# Fitting an antibody to the loops and strands of a FANCL domain

An exposed hydrophobic side chain is worth covering, but its charged and polar neighbours lose their water in the process and need new partners. That is the problem posed by this site on a rosid FANCL C-terminal domain-containing protein, where phenylalanines and valines sit among threonines, arginines and acidic residues.

Target sequence: MPPDVEKNDQQVECGICYAQSLPIDDELRDNSGTGTDYTCDNTSCNKAFHSICLVDWLRSITTTRQSFDVLFGSCPYCSEPVAVKINSVKR

Starting antibody Fv: VH: EVKLDETGGGLVQPGRPMKLSCVASGFTFKPILMNWVRQSPEKGLEWVAQIFYFHLITETYYSDSVKGRFTISRDDSKSSVYLQMNNLRAEDMGIYYCTSYYGDGDYWGQGTLVTVSA VL: DVVMTQTPLSLPVSLGDQASISCRSSQSLLDDFGYNQLHWYLQKPGQSPKLLIYKASNRASGVPDRFSGSGSGTDFTLKISRVEAEDLGVYFCSQDLYYPETFGGGTKLEIK

Computed backbone of the complex, before any changes:
């Protein structure tokens, strides 16, 4: 059975901002109104985030590393490694 | 304990191909980003290639010196990253390390020596 | 590419001496969040490089407090307050703010 293309009716809350969709906001540009687009790879955690929210969180933490346009750090909930692309959130 | 083990180096004639392998162990999760970095006495440490995996999307990046000749790939079922090196040149000679970022540190394998005889 | 220039190329010391190694970058390594994306590695003989200092001044896990990093922008310094035998090897600085990642040429710390 091929997988369905699902509507975003079942969006989960971002673990950082606690919203399903980002607000409509000129400062957010392409991220305005978007749902979560990152899920922690730790299957025991599975917390969802907006990439922009996760980027903001990771940049506040001294141990976060960067390689080109990718940030590497720890999940806010389970502390296991995460990586997120910063080009996708603007710069 | 995180470990990276490179294999596949050796002696190769200029213009010939060689394939390097890197096996990762000790990760609970698949490595998200892997690099190849090489070291030679004349050029020191040089980044070579990167493979980035994020939400089923695979992206690859190459230094200008190897673009078009080298291909980085991964096989997650074998916890492995590969570097296919075609048309090897004398300037490609050196010790090749695979590397990964993990937590607040980074990890380097012990390296595999590539010798290109003129 | 960002050029990373280290001085000196060789640094002979006696055990217990202070050592100081300089790294200069061709572009500022200060990011938009106030972090300098400058890192220091130690490569001991026969081993691969190991991270020593990240973001100019933060010691990696397990690194003794006799190692300290300082500097900002384009000028950075690594200091070892009391050199021990296990500190011998080649020190490299690196930057990963700009594509591609680049490394300094190395500074060999040796006993003499």
């Amino acid at each position: 059975m091929p997988p369905d293309v699902e509507k975003n009716d079942q969006q989960v809350e971002c673990g950082i901002c606690y919203a399903q969709s980002l607000p409509i906001d000129d400062e957010l540009r392409d991220n305005s109104g978007t749902g979560t687009d990152y899920t922690c790879d730790n299957t025991s955690c599975n917390k969802a985030f907006h990439s922009i929210c996760l980027v903001d969180w990771l940049r506040s933490i001294t141990t976060t590393r960067q390689s080109f346009d990718v940030l590497f750090g720890s999940c806010p909930y389970c502390s296991e490694p995460v990586a997120v692309k910063i080009n996708s959130v603007k710069r | 304990e995180v470990k990276l083990d490179e294999t596949g180096g050796g002696l190769v004639q200029p213009g010939r191909p060689m394939k390097l392998s890197c096996v990762a162990s000790g990760f609970t999760f698949k490595p998200i980003l892997m690099n190849w970095v090489r070291q030679s006495p004349e050029k020191g440490l040089e980044w070579v290639a990167q493979i980035f995996y994020f939400h089923l999307i695979t992206e690859t990046y190459y230094s200008d010196s190897v673009k078009g000749r080298f291909t980085i790939s991964r096989d997650d079922s074998k916890s492995s990253v590969y570097l296919q090196m075609n048309n090897l040149r004398a300037e490609d000679m050196g010790i090749y390390y695979c590397t990964s970022y993990y937590g607040d540190g980074d990890y380097w394998g012990q390296g595999t020596l590539v010798t290109v005889s003129a | 590419d960002v050029v990373m220039t280290q001085t000196p190329l060789s640094l002979p010391v006696s055990l217990g001496d202070q050592a100081s190694i300089s790294c200069r970058s061709s572009q500022s390594l200060l990011d938009d969040f106030g972090y300098n994306q400058l890192h220091w590695y130690l490569q001991k003989p026969g081993q691969s490089p190991k991270l020593l200092i990240y973001k100019a001044s933060n010691r990696a896990s397990g690194v003794p407090d006799r190692f300290s990093g300082s500097g900002s922008g384009t000028d950075f310094t690594l200091k070892i307050s009391r050199v021990e035998a296990e500190d011998l090897g080649v020190y490299f600085c690196s930057q990963d703010l700009y594509y591609p990642e680049t490394f300094g040429g190395g500074t060999k710390l040796e006993i003499k």

HC and LC denote the antibody's heavy and light chains, numbered sequentially along each chain. All structures and binding outcomes here are computed, not measured. Each candidate is built on the incumbent, the best design so far, and compared with it.

## The threonine loop and Phe68

Should HC Leu33Ile and LC Tyr35Phe/Tyr54Trp/Lys55Arg be made, recognition of the target is predicted to deteriorate. In the starting design, HC Leu33 rests on target Phe72, the two LC tyrosines cover target Thr62, Thr63 and Arg65, and LC Lys55 hydrogen-bonds to the backbone of target Thr62 and Thr64. The replacements look conservative but alter shape, which may matter against this loop. The candidate cannot be placed reliably, so the cause stays open.

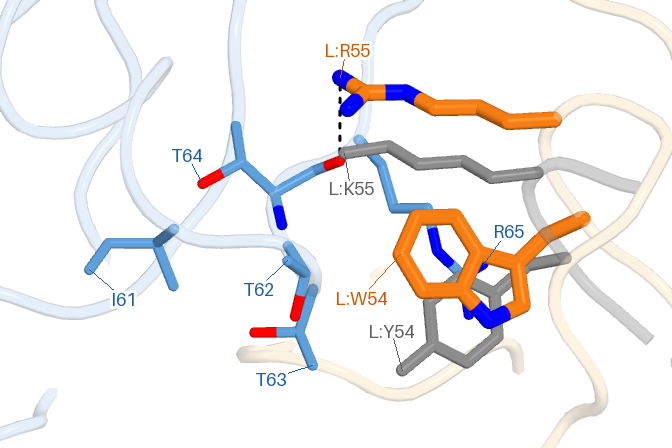
LC Lys55Arg and Tyr54Trp beside target Ile61 through Arg65, with old side chains in gray, new ones in orange and target residues in blue. Each close-up shows one of several predicted models, with close polar atoms joined by dashes; the discussion ignores those that don't recur across predictions.

With HC His55Leu/Asp106Tyr and LC Leu97Asn/Tyr99Ile, the modelled grip on the target is looser than before. HC His55 hydrogen-bonds to the backbone of target Thr39, which a leucine side chain cannot do, and LC Tyr99 lies against target Phe68. The other two positions only graze the target. Losing the hydrogen bond is one possible cost, but there is no dependable structure to check.

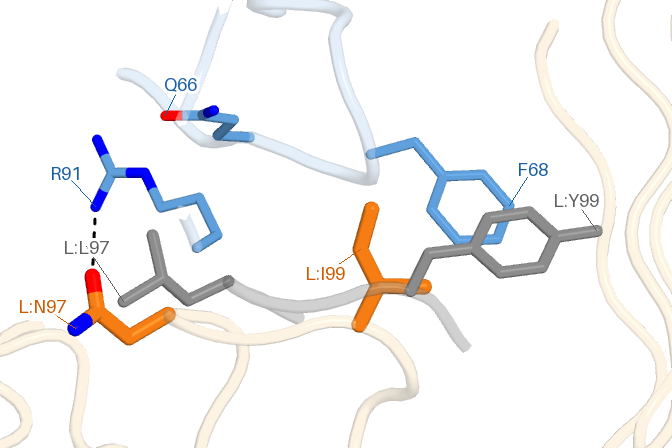
LC Tyr99Ile and Leu97Asn with target Gln66, Phe68 and Arg91.

Following LC Asp32Asn/Tyr54Ile/Asn58Phe/Tyr99Gln, the binder is expected to hold the target about as tightly as the incumbent. LC Ile54 still covers target Thr63 and Arg65, and LC Gln99 still meets target Phe68, so neither contact seems to require a ring. LC Phe58 settles on target Thr62, while LC position 32 remains unengaged. The starting design stays.

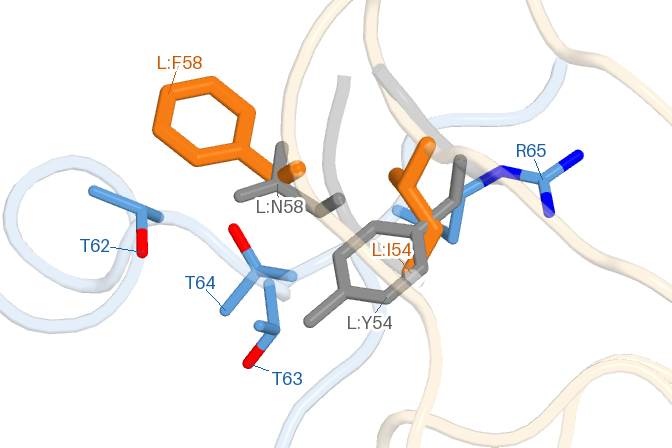
LC Tyr54Ile and Asn58Phe with target Thr62 through Arg65.

HC Ile32Leu/Tyr102Met with LC Asp32Gln/Tyr35Trp makes predicted binding essentially no different. The new HC residues keep their predecessors' nonpolar partners: target Val82 and Ala83 for Leu32, and target Pro81 for Met102. The larger ring at LC 35 trades target Thr62 for Arg59 and Thr64, and LC Gln32 brushes target Ile86. None of this is carried forward.

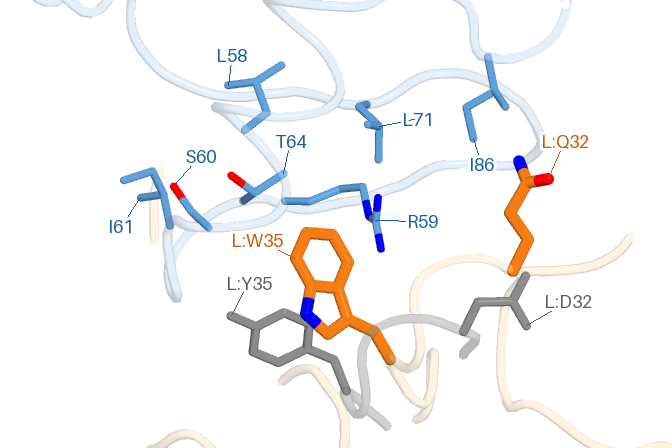
LC Tyr35Trp and Asp32Gln near target Arg59, Thr64 and Ile86.

## The heavy-chain loops and their neighbours

What HC Phe54Ile/Tyr102His/Asp106Lys with LC Pro100Ile produces is weaker predicted binding. The incumbent's HC Phe54 and Tyr102 lie on target Tyr38 and Pro81. HC Asp106 just reaches target Arg65, so lysine there could bring like charges together, and replacing LC Pro100 could reshape the loop beside target Phe68. With no trustworthy pose, these remain guesses.

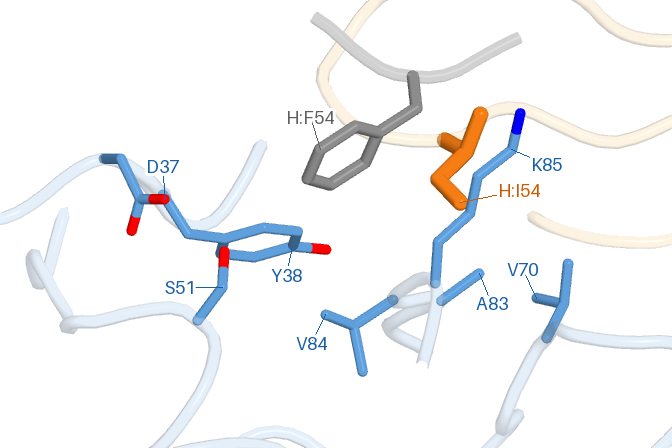
HC Phe54Ile near target Tyr38, Ala83 and Lys85.

Should HC Leu56Lys be made alone, predicted recognition continues more or less unaltered. Neither side chain at this CDR-H2 position makes lasting contact with the target, which probably explains why adding a charge matters so little. The incumbent keeps its leucine.

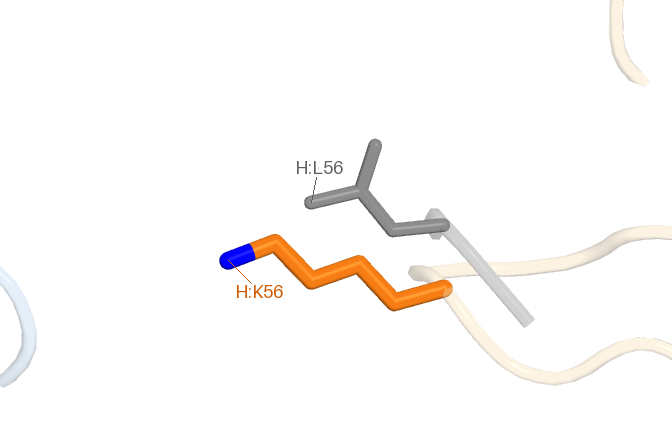
HC Leu56Lys, with no target residue close enough to be drawn.

The HC Tyr101Asp and LC Tyr35Lys/Tyr54Arg/Leu97Gln variant has a looser computed grip than the incumbent. It strips away the rings that cover target Thr62, Thr63, Arg65, Ser67 and Phe72, and alters an LC leucine that skims target Gln66 and Phe68. Arginine at LC 54 might also repel target Arg65. The candidate's placement is too uncertain to test either idea.

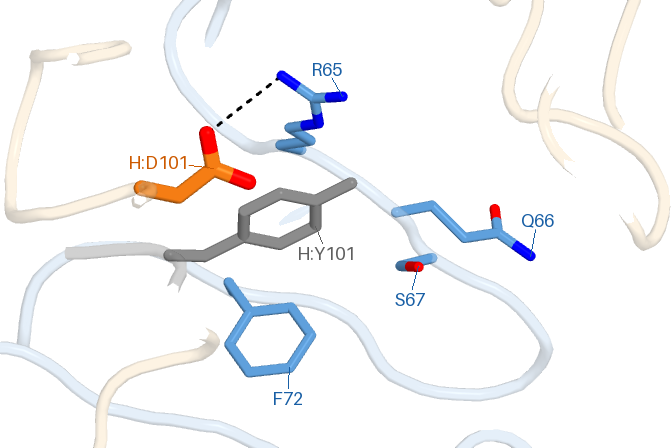
HC Tyr101Asp with target Arg65, Gln66, Ser67 and Phe72.

Following HC Ile32Thr/Phe54Ala/Tyr102Lys and LC Phe33Tyr, the binder should, by prediction, bind about as tightly as before. The HC mutations give up packing on target Val82, Ala83, Tyr38 and Pro81, although HC Pro31 steps in along target Pro81 to Ala83. LC Tyr33 keeps its hold on target Arg59 and adds hydrogen bonds to target Asp56 and Arg91. Gains and losses plausibly cancel, and the incumbent stands.

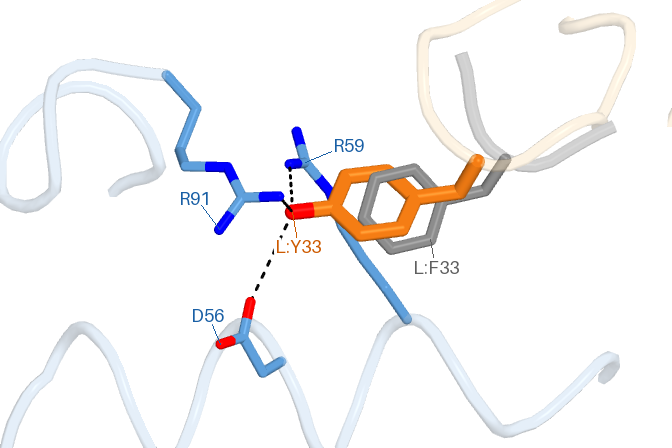
LC Phe33Tyr with target Asp56, Arg59 and Arg91.

## Around Phe72 and Pro81

HC Phe29Tyr/Ile32Pro/His55Asn/Tyr102Phe makes little difference to modelled binding. HC Phe29 spans target Asp41, Asn42, Glu80 and Pro81, whereas tyrosine keeps only Glu80. HC Pro32 retains target Ala83 but not Val82, HC Asn55 loses the hydrogen bond to target Thr39, and HC Phe102 stays on target Pro81. HC Phe54 picks up target Val84, but the contacts do not fully explain the tie. The starting design remains the incumbent.

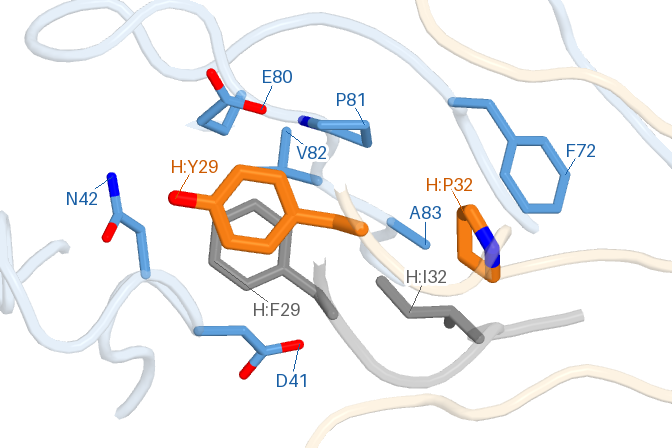
HC Phe29Tyr and Ile32Pro near target Asp41, Asn42 and Glu80 through Ala83.

What HC Ile32Val/Leu33Asp/Phe52Trp with LC Tyr54Arg produces, in the model, is weaker binding. Aspartate replaces the HC leucine that lies on target Phe72, tryptophan adds bulk where HC Phe52 meets target Val70 and Lys85, and LC Arg54 again occupies a position facing target Arg65. Burying an acid against a ring is usually costly, though no credible complex emerges to single it out.

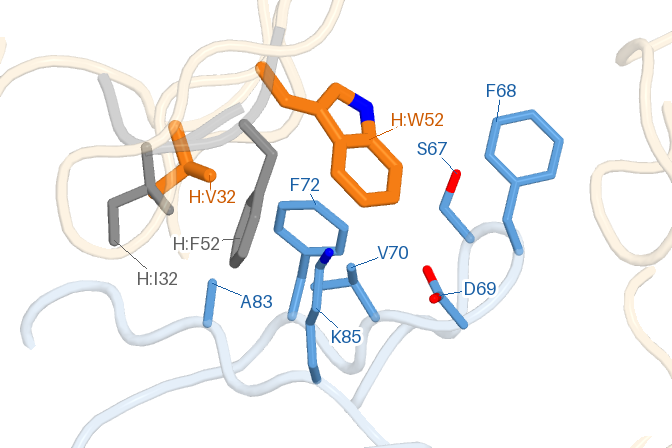
HC Phe52Trp and Ile32Val near target Val70, Phe72, Ala83 and Lys85.

Should HC Tyr102Phe be made alone, recognition is predicted to improve. Tyrosine at this CDR-H3 position packs only against target Pro81, while phenylalanine also reaches target Phe72 and Gly73. Next door, HC Tyr101 gains a hydrogen bond to the backbone of target Gln66, and the backbone of HC Gly103 gains one to target Arg65. Dropping the hydroxyl probably lets the ring settle into a nonpolar patch, a benefit its companion mutations may have masked earlier. This candidate becomes the incumbent.

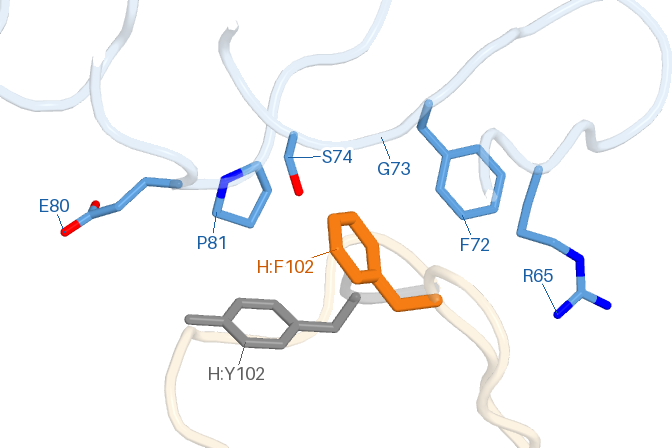
HC Tyr102Phe with target Arg65, Phe72, Gly73 and Pro81.

## From Lys85 to Phe68

With HC Phe29Val/Phe54Tyr/Glu59Trp/Phe102Leu, the predicted grip is looser than the new incumbent's. HC Trp59 lies against target Lys85 but forfeits the glutamate's salt bridge. HC Leu102 scarcely reaches target Pro81 and leaves Phe72 and Gly73, and the neighbouring CDR-H3 hydrogen bonds just gained disappear. HC Tyr54 adds hydrogen bonds to target Ser51 and the Lys85 backbone, apparently too little to compensate.

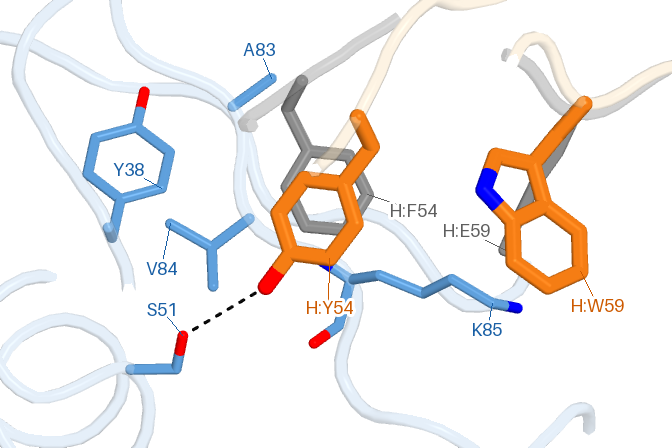
HC Phe54Tyr and Glu59Trp with target Tyr38, Ser51 and Lys85, the old binder laid onto the new pose.

Following HC Leu33Tyr/Phe52Glu/Gly105Asn and LC Phe33Leu, the binder is expected to bind less tightly. HC Glu52 forms salt bridges with target Lys85 and Arg91, but abandons packing on target Val70 and Ala83 and sits near the like charge of target Asp69. HC Tyr33 gains a hydrogen bond to target Ser67, while HC Asn105 loses glycine's backbone bond to target Arg65. LC Leu33 keeps target Arg59 but lets go of Val55 and Ile86. The new polar contacts seem not to repay these losses.

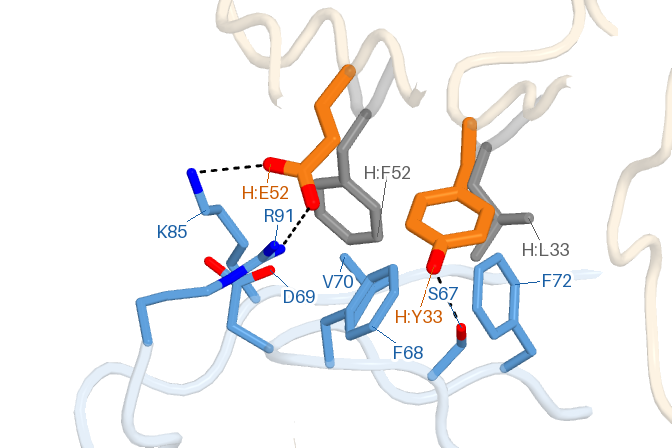
HC Phe52Glu and Leu33Tyr near target Ser67, Asp69, Val70 and Lys85, the old binder laid onto the new pose.

LC Tyr99Glu on its own makes predicted binding weaker. Both side chains of this CDR-L3 position lie against target Phe68, so the local contact does not explain the drop. Farther off, HC His55 loses a hydrogen bond to target Asp41 and HC Tyr101 loses its bond to target Gln66, while HC Tyr61 gains one to target Lys85. The mutation may shift how the whole antibody sits.

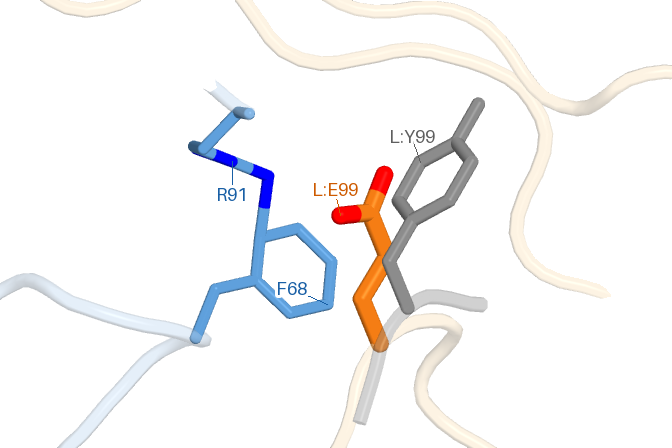
LC Tyr99Glu with target Phe68 and Arg91.

## The acidic loops and Arg65

What HC Phe29Glu/Asp104Ala with LC Gln37His/Glu101Tyr produces is much weaker predicted binding. HC Phe29 rests on target Glu80 and Pro81, so glutamate would set one acid beside another. LC Gln37 supplies a hydrogen bond to target Gln66 that histidine may not reproduce, while the other two positions touch only lightly. The model finds no convincing arrangement, leaving the blame unassigned.

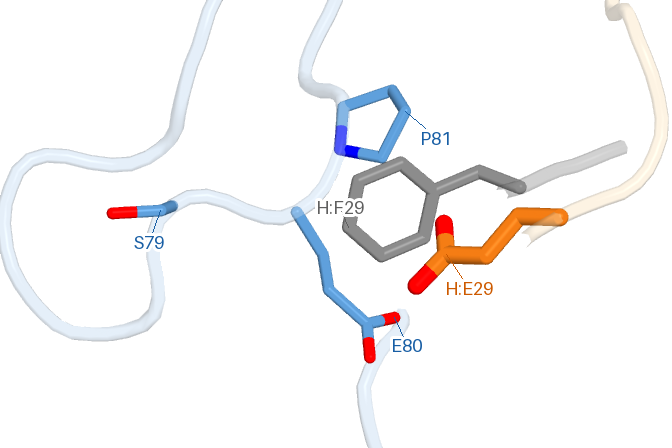
HC Phe29Glu with target Ser79, Glu80 and Pro81, the variant laid onto the earlier design's pose.

Should HC His55Asn/Leu56Lys/Tyr101Thr and LC Tyr99Glu be made, recognition is predicted to improve greatly. HC His55 hydrogen-bonds to target Tyr38 and Asp41. Asparagine instead bonds to the backbone of target Asp37 and Thr39, still packs on Tyr38, and reaches Asp41 through its own backbone. HC Lys56 just touches that aspartate. HC Thr101 keeps target Phe72 and hydrogen-bonds to target Arg65, in place of tyrosine's bond to Gln66. LC Glu99 stays on target Phe68, where HC Tyr61 now joins it while bonding to target Asp69.

This candidate becomes the incumbent, and the credit belongs to the combination. Alone, HC Leu56Lys is neutral and LC Tyr99Glu is harmful, and HC Asn55 makes none of these hydrogen bonds in its earlier setting.

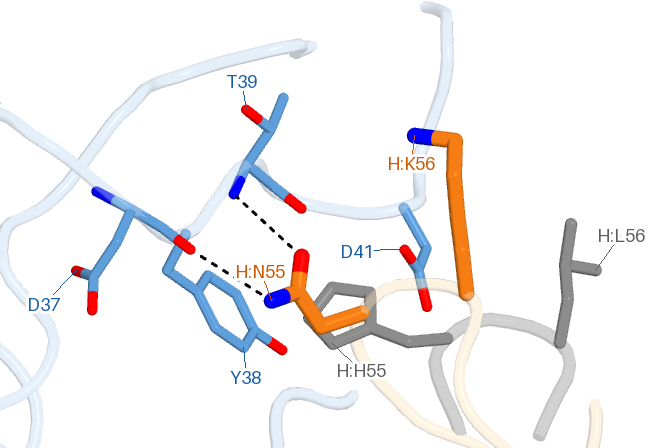
HC His55Asn and Leu56Lys with target Asp37, Tyr38, Thr39 and Asp41.

## What the site asks of a binder

The best design overall carries HC His55Asn/Leu56Lys/Tyr101Thr/Tyr102Phe and LC Tyr99Glu. It is predicted to bind far better than the start, although its modelled interface is only moderately confident.

Final antibody Fv: VH: EVKLDETGGGLVQPGRPMKLSCVASGFTFKPILMNWVRQSPEKGLEWVAQIFYFNKITETYYSDSVKGRFTISRDDSKSSVYLQMNNLRAEDMGIYYCTSTFGDGDYWGQGTLVTVSA VL: DVVMTQTPLSLPVSLGDQASISCRSSQSLLDDFGYNQLHWYLQKPGQSPKLLIYKASNRASGVPDRFSGSGSGTDFTLKISRVEAEDLGVYFCSQDLYEPETFGGGTKLEIK

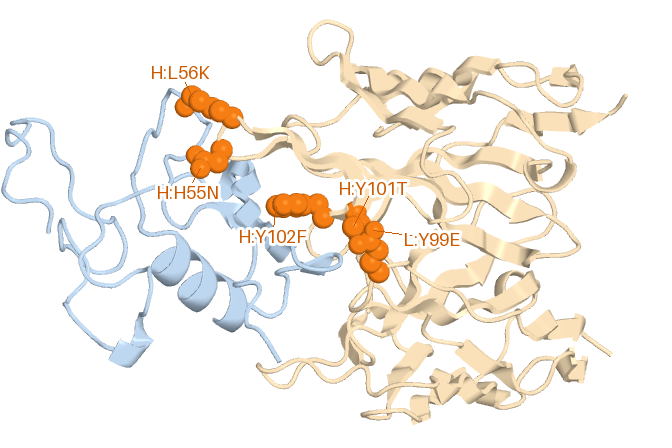
The whole final complex, with the target in pale blue, the binder in pale orange and side chains that differ from the start as orange spheres.

The predictions favor nonpolar cover over target Val70, Phe72 and Pro81 to Ala83, supplied by HC Ile32, Leu33, Phe52, Phe54 and Phe102. Phenylalanine at HC 102 is the only improvement shown in isolation. Target Phe68 is enclosed by HC Trp47, Gln50 and Tyr61 together with CDR-L3.

Around that core, the models favor well-placed polar partners: HC Asn55 for the backbone of target Asp37 and Thr39, HC Thr101 and the Gly103 backbone for target Arg65, HC Gln50 for target Ser67, HC Glu59 for target Lys85, and LC Lys55 for the threonine loop's backbone.

Candidates fare worse when they put acids at HC 29, 33, 52 or 101, or arginine at LC 54 facing target Arg65. Those mutations all come in groups, so treat them as cautions. Avoid, too, transplanting LC Glu99 by itself, since the predictions favor it only alongside its HC partners.